Designing a minibinder against a Brevundimonas squalene/phytoene synthase family protein

A methionine on one of the target's helices is the landmark of this site, gathering hydrophobic side chains from the binder's second and third helices. The target is a squalene/phytoene synthase family protein from Brevundimonas, and the binder is an 83-residue minibinder. All structures and outcomes here are computed from models of the interface, not measured.

Target sequence: MNEPNLTATVAASLDAQVHAADLDRWLSSRLVADARARADLITLYAFEAELMAIPTRVTQPLLAEMRYTWWAEQLDGVFAGIPRKGHPVLEALTDLVARHALDRASFDALIEAHIGRVHGEPHDLDAFYVGPMQTAVHVLAGPGHAHKVVEAGRMRGLAQVGRTE

Starting binder: SEEEEEFRRIFGSIRNIAKRLFDYAIAKSKSRGDGASASKFSDLDKAFDTMASKLFAQDLPNEVKLDVLQDILLEVRALVKSL

In silico complex, binder last:
């Protein structure tokens, strides 16, 4: 007997989570008609939203860094196919990285950039905006397309930084 | 095809909305005497236009191009709203 559709249940949970946490990203995902592809995007956006939420909950840089370090440690399990059980984002991410044979480099770079930012280091726009967009394109269009969205990722970063300056 | 025409309409619509947002931001900056901001928005307008043209021409699925461009548009809208 097939296990109940855990992927669909997790996907619905993450869709609601992203809708609540980042309405704009949720809206842009609706332009992707295929439900599986859209759920894959939502998984990526949910991961990004978890990282973005940390400094809103924890103001001390060392404590925030401990939270980011926990995520970096969880990536070991994600890329090994043994995620922390009961964590919807990590479970969905584990399935995603395996199905698309994703490289962890951009995920590690994103976490490191978040740690740097909470310690007052310069904002790493490529790690924050280019890498994640390249991962999304890999998920949606397959490997070999990352170079096609470097300028798009940088444009998103410029718009984001302009809002906070 | 019908799908390609729909893609072109939606992609073009997103570009037009972005253009109007940049035009508004430039005009508002100028009306405040803020030439530096007007110049920055003019540069962003050009960068967006160049990026959008290159993205349109890429060998990528149309819905990927739309998702990427929409994601950027929403960030531009948030930027302009913060004026």
């Amino acid at each position: 007997m097939n296990e109940p559709n855990l992927t669909a249940t997790v996907a619905a949970s993450l869709d609601a989570q992203v809708h609540a946490a980042d309405l704009d990203r949720w809206l842009s995902s609706r332009l992707v008609a295929d439900a599986r592809a859209r759920a894959d995007l939502i998984t990526l956006y949910a991961f990004e939203a978890e990282l973005m939420a940390i400094p809103t909950r924890v103001t001390q840089p060392l404590l925030a860094e401990m939270r980011y370090t926990w995520w970096a440690e969880q990536l070991d399990g994600v890329f090994a196919g043994i995620p922390r059980k009961g964590h919807p984002v990590l479970e969905a991410l584990t399935d995603l990285v395996a199905r698309h044979a994703l490289d962890r480099a951009s995920f590690d770079a994103l976490i490191e950039a978040h740690i740097g930012r909470v310690h007052g280091e310069p904002h790493d726009l490529d790690a924050f905006y280019v890498g994640p967009m390249q991962t999304a394109v890999h998920v949606l269009a397959g490997p070999g397309h990352a170079h096609k969205v470097v300028e798009a990722g940088r444009m998103r970063g410029l718009a984001q930084v302009g809002r906070t300056e | 095809s019908e799908e390609e025409e729909e893609f072109r309409r939606i992609f073009g619509s997103i570009r037009n909305i972005a253009k109007r947002l940049f035009d508004y931001a430039i005009a508002k900056s100028k009306s405040r005497g803020d030439g530096a901001s007007a110049s920055k928005f003019s540069d962003l307008d050009k960068a967006f236009d160049t990026m959008a043209s290159k993205l349109f021409a890429q060998d990528l699925p149309n819905e990927v191009k739309l998702d990427v461009l929409q994601d950027i548009l929403l960030e531009v809208r948030a930027l302009v709203k913060s004026l």

Each step makes one swap in the binder and compares it with the parent sequence, meaning the best design so far.

1. Should L55V be a worry for predicted binding, or not? Result: Yes, binding is predicted to worsen, so the leucine stays. Binder Leu55, in helix 2, only grazes target Val149, and valine grazes target Ala152 instead. Binder Leu66 also loses contact with target Leu31. With so little direct contact, the leucine may matter mainly for supporting the binder's own packing.

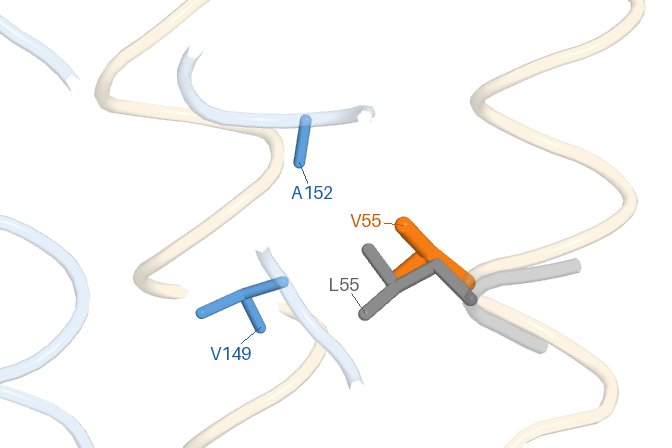
L55V beside target Val149 and Ala152, with the old side chain in gray, the new one in orange and target residues in blue. Dashes in these pictures mark polar contacts in a single prediction; the text counts only contacts that most of the models share.

2. Is E75A predicted to be affinity-enhancing, affinity-reducing or neutral? Result: Affinity-enhancing in the model, and the swap joins the parent sequence. Binder Glu75, in helix 3, lies against target Arg156, Ala159 and Gln160 and forms a salt bridge with Arg163. Alanine gives up the bridge and only brushes the others. Fitting a long, charged side chain here may cost more than the bridge repays.

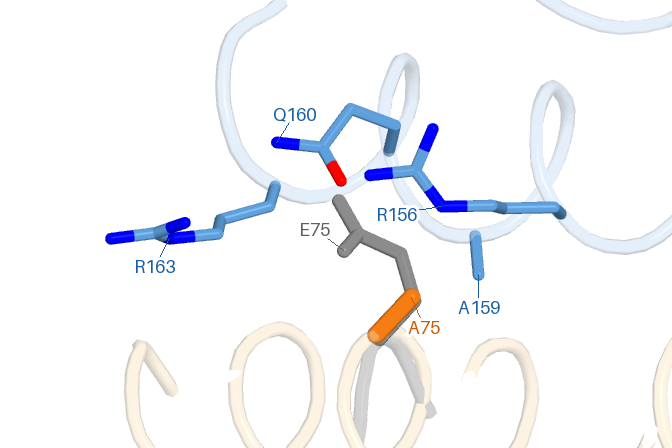
E75A with target Arg156, Ala159, Gln160 and Arg163.

3. What is the verdict on V76A? Result: Strongly detrimental to predicted binding, so the valine stays. Binder Val76, in helix 3, lightly touches target Met155 and Ala159, while alanine reaches only Ala159. Binder Asp71 also loses its salt bridge to target Arg156. Removing hydrophobic bulk probably leaves a gap that changes how the helix sits.

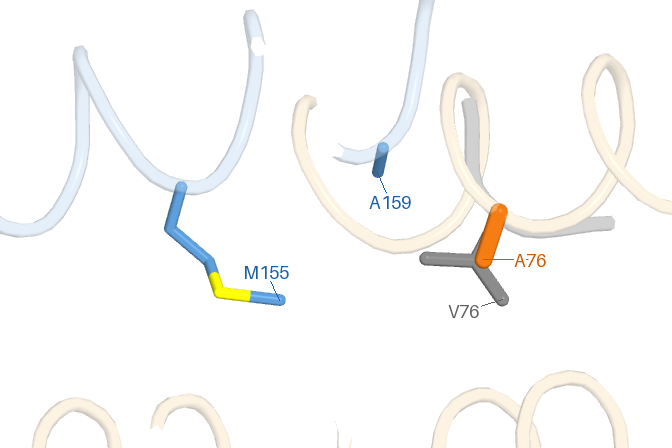
V76A with target Met155 and Ala159.

4. Is L74I a predicted gain-of-affinity swap? Result: No, it reduces computed affinity and is dropped. Leucine and isoleucine at this helix 3 position both rest against target Asp24, but binder Asp71 loses its packing against target Arg25. Isoleucine branches close to the backbone, which may suit this helical position less well.

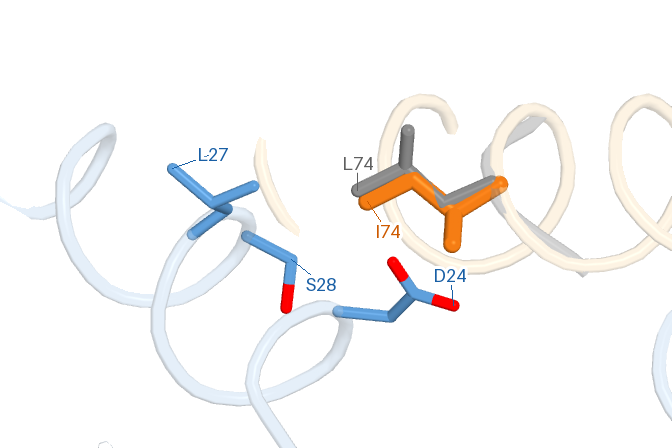
L74I with target Asp24, Leu27 and Ser28.

5. Does L74K give any cause for concern? Result: Yes, binding is predicted to worsen sharply, and binder Leu74 stays. Lysine still lies against target Asp24 but forms no salt bridge with it. Binder Asp67 gains hydrogen bonds, yet helix 3 loses packing against target Arg25, Leu31 and Val32. A positive charge may be unwelcome so near Arg25.

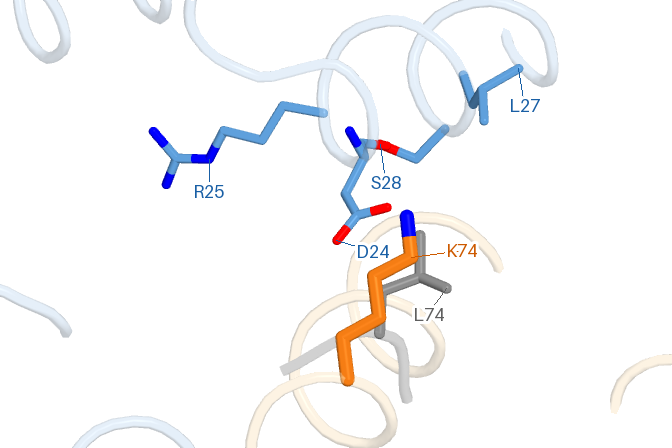
L74K with target Asp24, Arg25, Leu27 and Ser28.

6. Does V64I enhance, reduce or preserve predicted affinity? Result: It reduces predicted affinity and is set aside. Binder Val64, early in helix 3, sits against target Leu140. Isoleucine also reaches target Ala141, but binder Pro61 loses its own contact with that residue. Isoleucine's particular shape may nudge the neighbouring loop out of place.

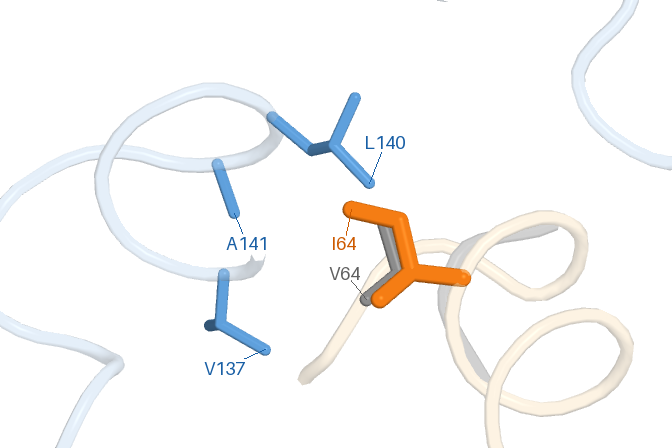
V64I with target Val137, Leu140 and Ala141.

7. How does V76F fare? Result: Neutral for predicted binding, so the parent sequence keeps Val76. Phenylalanine turns valine's light touches on target Met155 and Ala159 into firm packing, while binder Leu79 loses contact with Ala159. Taken with step 3, this suggests that the position needs some hydrophobic bulk and that valine supplies enough.

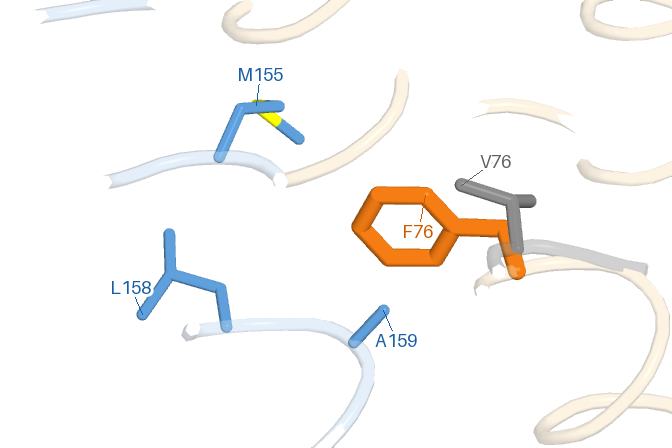
V76F with target Met155, Leu158 and Ala159.

8. Does D45N raise computed affinity? Result: No, computed affinity is about the same, and the swap is not kept. Neither aspartate nor asparagine at this helix 2 position makes lasting contact with the target, which probably explains why removing the charge matters so little.

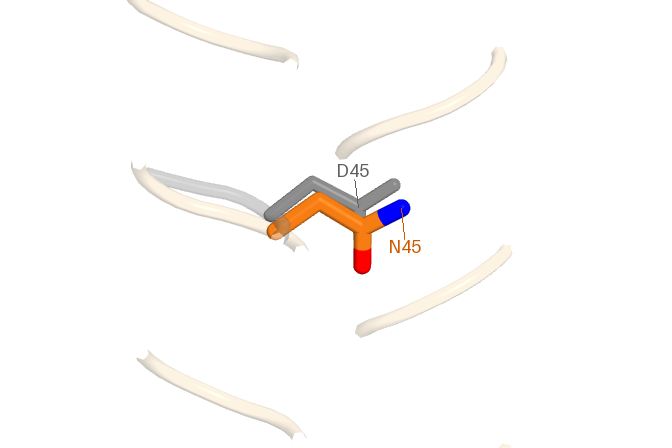
D45N, with no target residue near enough to be drawn.

9. Is L55A anything to worry about? Result: Yes, modelled binding is much weaker, so the leucine stays. Alanine loses the faint contact with target Val149 and finds no steady replacement. New hydrogen bonds from the binder's loop to target His145 and Lys148 do not compensate. The penalty grows as the side chain shrinks from valine to alanine, consistent with a structural role for binder Leu55.

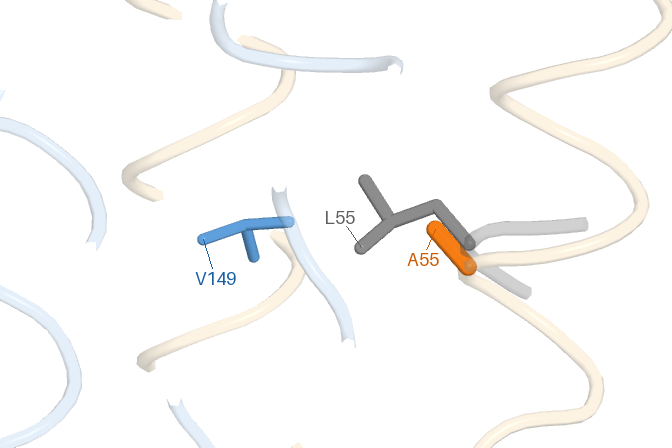
L55A with target Val149.

10. Would you class K54E as enhancing, reducing or neutral for predicted affinity? Result: Neutral in the model, and the parent sequence stands. Binder Lys54, in helix 2, forms a salt bridge with target Glu151, which the new glutamate merely skims. The bridge may be worth little, or new packing elsewhere, such as binder Ile72 against target Met133, may offset its loss.

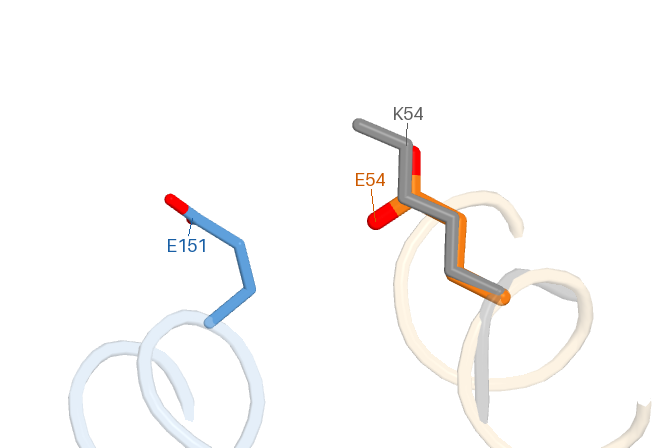
K54E with target Glu151.

11. What is the verdict on A75V? Result: Detrimental to predicted binding, so binder Ala75 stays. Valine presses against target Arg156, Ala159 and Gln160, which alanine only brushes, but binder Ile72 loses contact with target Met155. Glutamate and valine both trail alanine, suggesting that a small side chain lets helix 3 settle more closely.

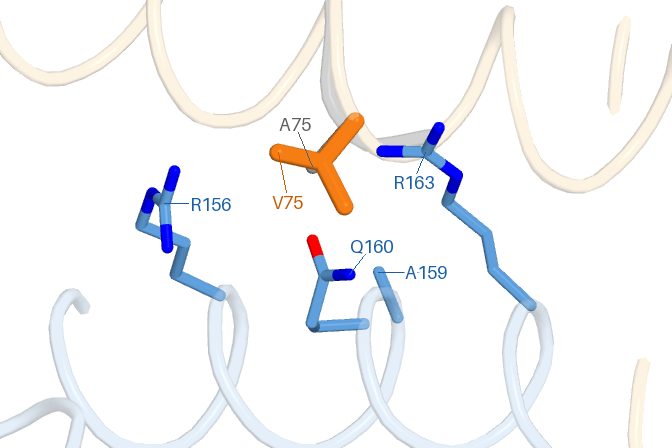
A75V with target Arg156, Ala159, Gln160 and Arg163.

12. Is D67N expected to gain affinity? Result: Yes, predicted affinity improves, and the swap joins E75A in the parent sequence. Binder Asp67, in helix 3, rests against target Val32, whereas asparagine hydrogen-bonds to target Tyr45 and the backbone of target Ser28. Binder Val64 also gains contact with target Val137. A neutral amide can both donate and accept hydrogen bonds, and probably suits this partly hydrophobic spot better than a charge.

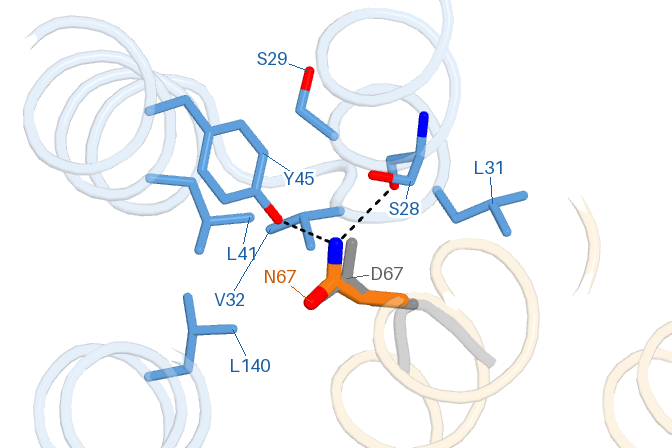
D67N with target residues including Ser28, Val32 and Tyr45.

13. Should L60M cause concern about predicted binding? Result: No, it seems to leave modelled binding alone, and it is not adopted. Binder Leu60, in the loop between helices 2 and 3, lies against target His145 and Lys148. Methionine keeps those contacts, as might be expected of a hydrophobic side chain of similar size.

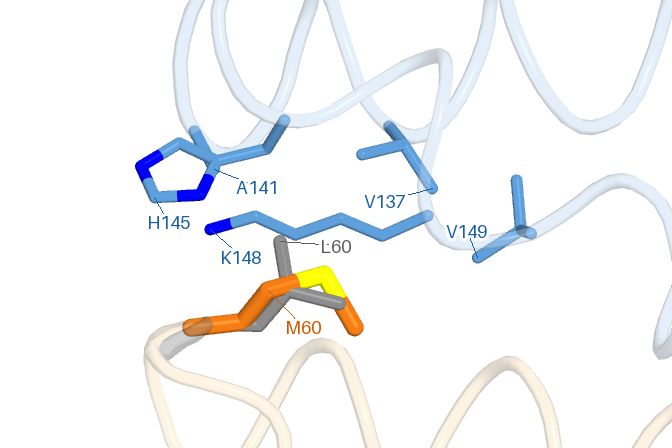
L60M with target residues including His145 and Lys148.

14. Is V64F enhancing, reducing or neutral for computed affinity? Result: It is predicted to be neutral, so binder Val64 stays. Phenylalanine keeps valine's contacts with target Val137 and Leu140 and adds Ala136 and Val149. The contacts do not explain why this brings no gain. Since a ring fits in this parent sequence, size alone is unlikely to account for step 6.

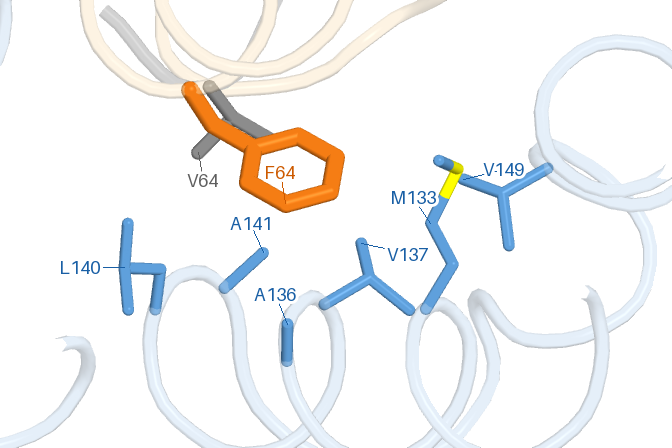
V64F with target residues including Ala136, Val137, Leu140 and Val149.

15. How should Q70M be judged? Result: Neutral for predicted binding, and the glutamine is retained. Both side chains at this helix 3 position lie against target Ser28 and Leu31. The contact appears to rely more on the side chain's length than on its polar tip.

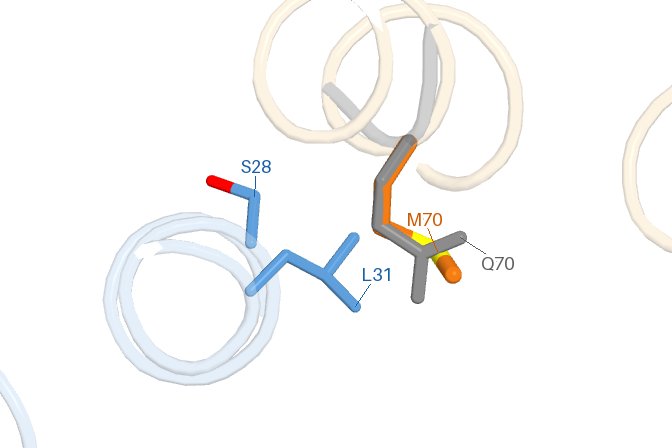
Q70M with target Ser28 and Leu31.

16. Does L74F bring a gain in modelled affinity? Result: No, modelled affinity is essentially unchanged, and binder Leu74 stays. In this parent sequence leucine meets target Asp24 and Leu27. Phenylalanine adds target Ser28, while contacts elsewhere are both gained and lost. With steps 4 and 5, this suggests a preference for a hydrophobic side chain that does not branch next to the backbone.

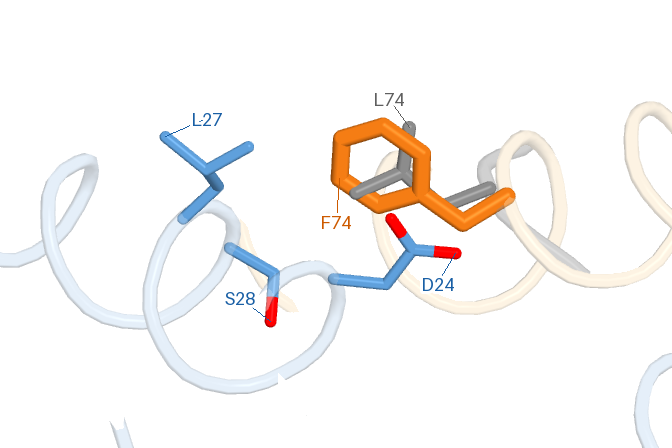
L74F with target Asp24, Leu27 and Ser28.

17. Is there any reason to worry about D59E? Result: No, predicted binding hardly moves, and the parent sequence is unchanged. Binder Asp59, in the loop, hydrogen-bonds to target Lys148 through its backbone, and glutamate does the same. That is probably why the longer side chain makes little difference.

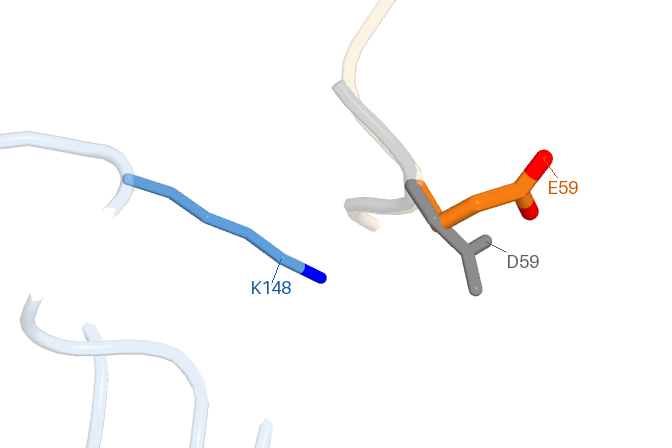
D59E with target Lys148.

18. Does N67H count as enhancing, reducing or neutral for predicted affinity? Result: Neutral by prediction, so binder Asn67 stays. Histidine keeps the hydrogen bonds to target Tyr45 and the Ser28 backbone, and adds packing against those residues, Val32 and Leu41. Losses elsewhere, including binder Leu66 against target Leu31, may cancel that gain. The shared hydrogen bonds seem to matter more than the added bulk.

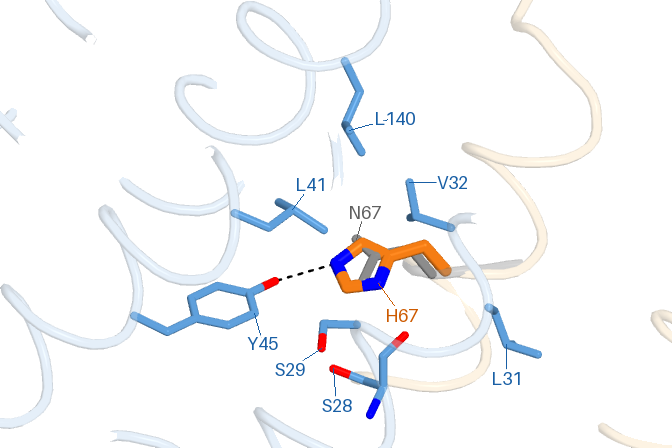
N67H with target residues including Ser28, Val32, Leu41 and Tyr45.

The best design overall is E75A/D67N. It is predicted to bind far better than the starting binder, and its interface is modelled with confidence.

Final binder: SEEEEEFRRIFGSIRNIAKRLFDYAIAKSKSRGDGASASKFSDLDKAFDTMASKLFAQDLPNEVKLNVLQDILLAVRALVKSL

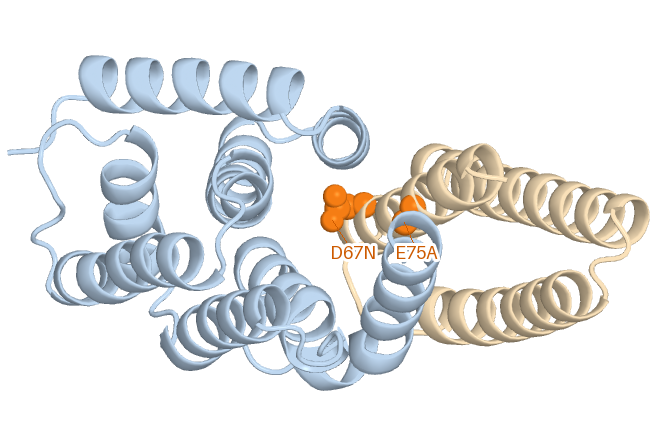
The whole final complex, with the target in pale blue, the binder in pale orange and the E75A/D67N side chains as orange spheres.

What does this target want from a binder? The predictions favor a hydrophobic centre, with binder Leu44, Phe48 and Ile72 around target Met155, binder Val68 on target Met133, and binder Val64 on target Val137 and Leu140. Binder Leu60 rests against target His145 and Lys148. Salt bridges link binder Asp71 to target Arg25 and Arg156, and binder Arg77 to target Asp24. Of these binder positions, only 60 and 64 are varied, so the roles of the others are inferred from modelled contacts alone.

The predicted gains come from a small residue at binder position 75, facing target Ala159 and Gln160, and an uncharged hydrogen-bonding residue at binder position 67, where asparagine or histidine reaches target Ser28 and Tyr45. Elsewhere on the binder, the models favor leucine at 55, valine or phenylalanine at 64 and 76, and leucine or phenylalanine at 74. Positions 45, 54, 59, 60 and 70 each tolerate the swap tried.

The predictions argue against shrinking binder Leu55 or Val76, however slight their contact with the target looks. They also disfavor isoleucine at 64 or 74, lysine at 74, aspartate at 67, and glutamate or valine at 75, where closer contact with the target comes with weaker predicted binding.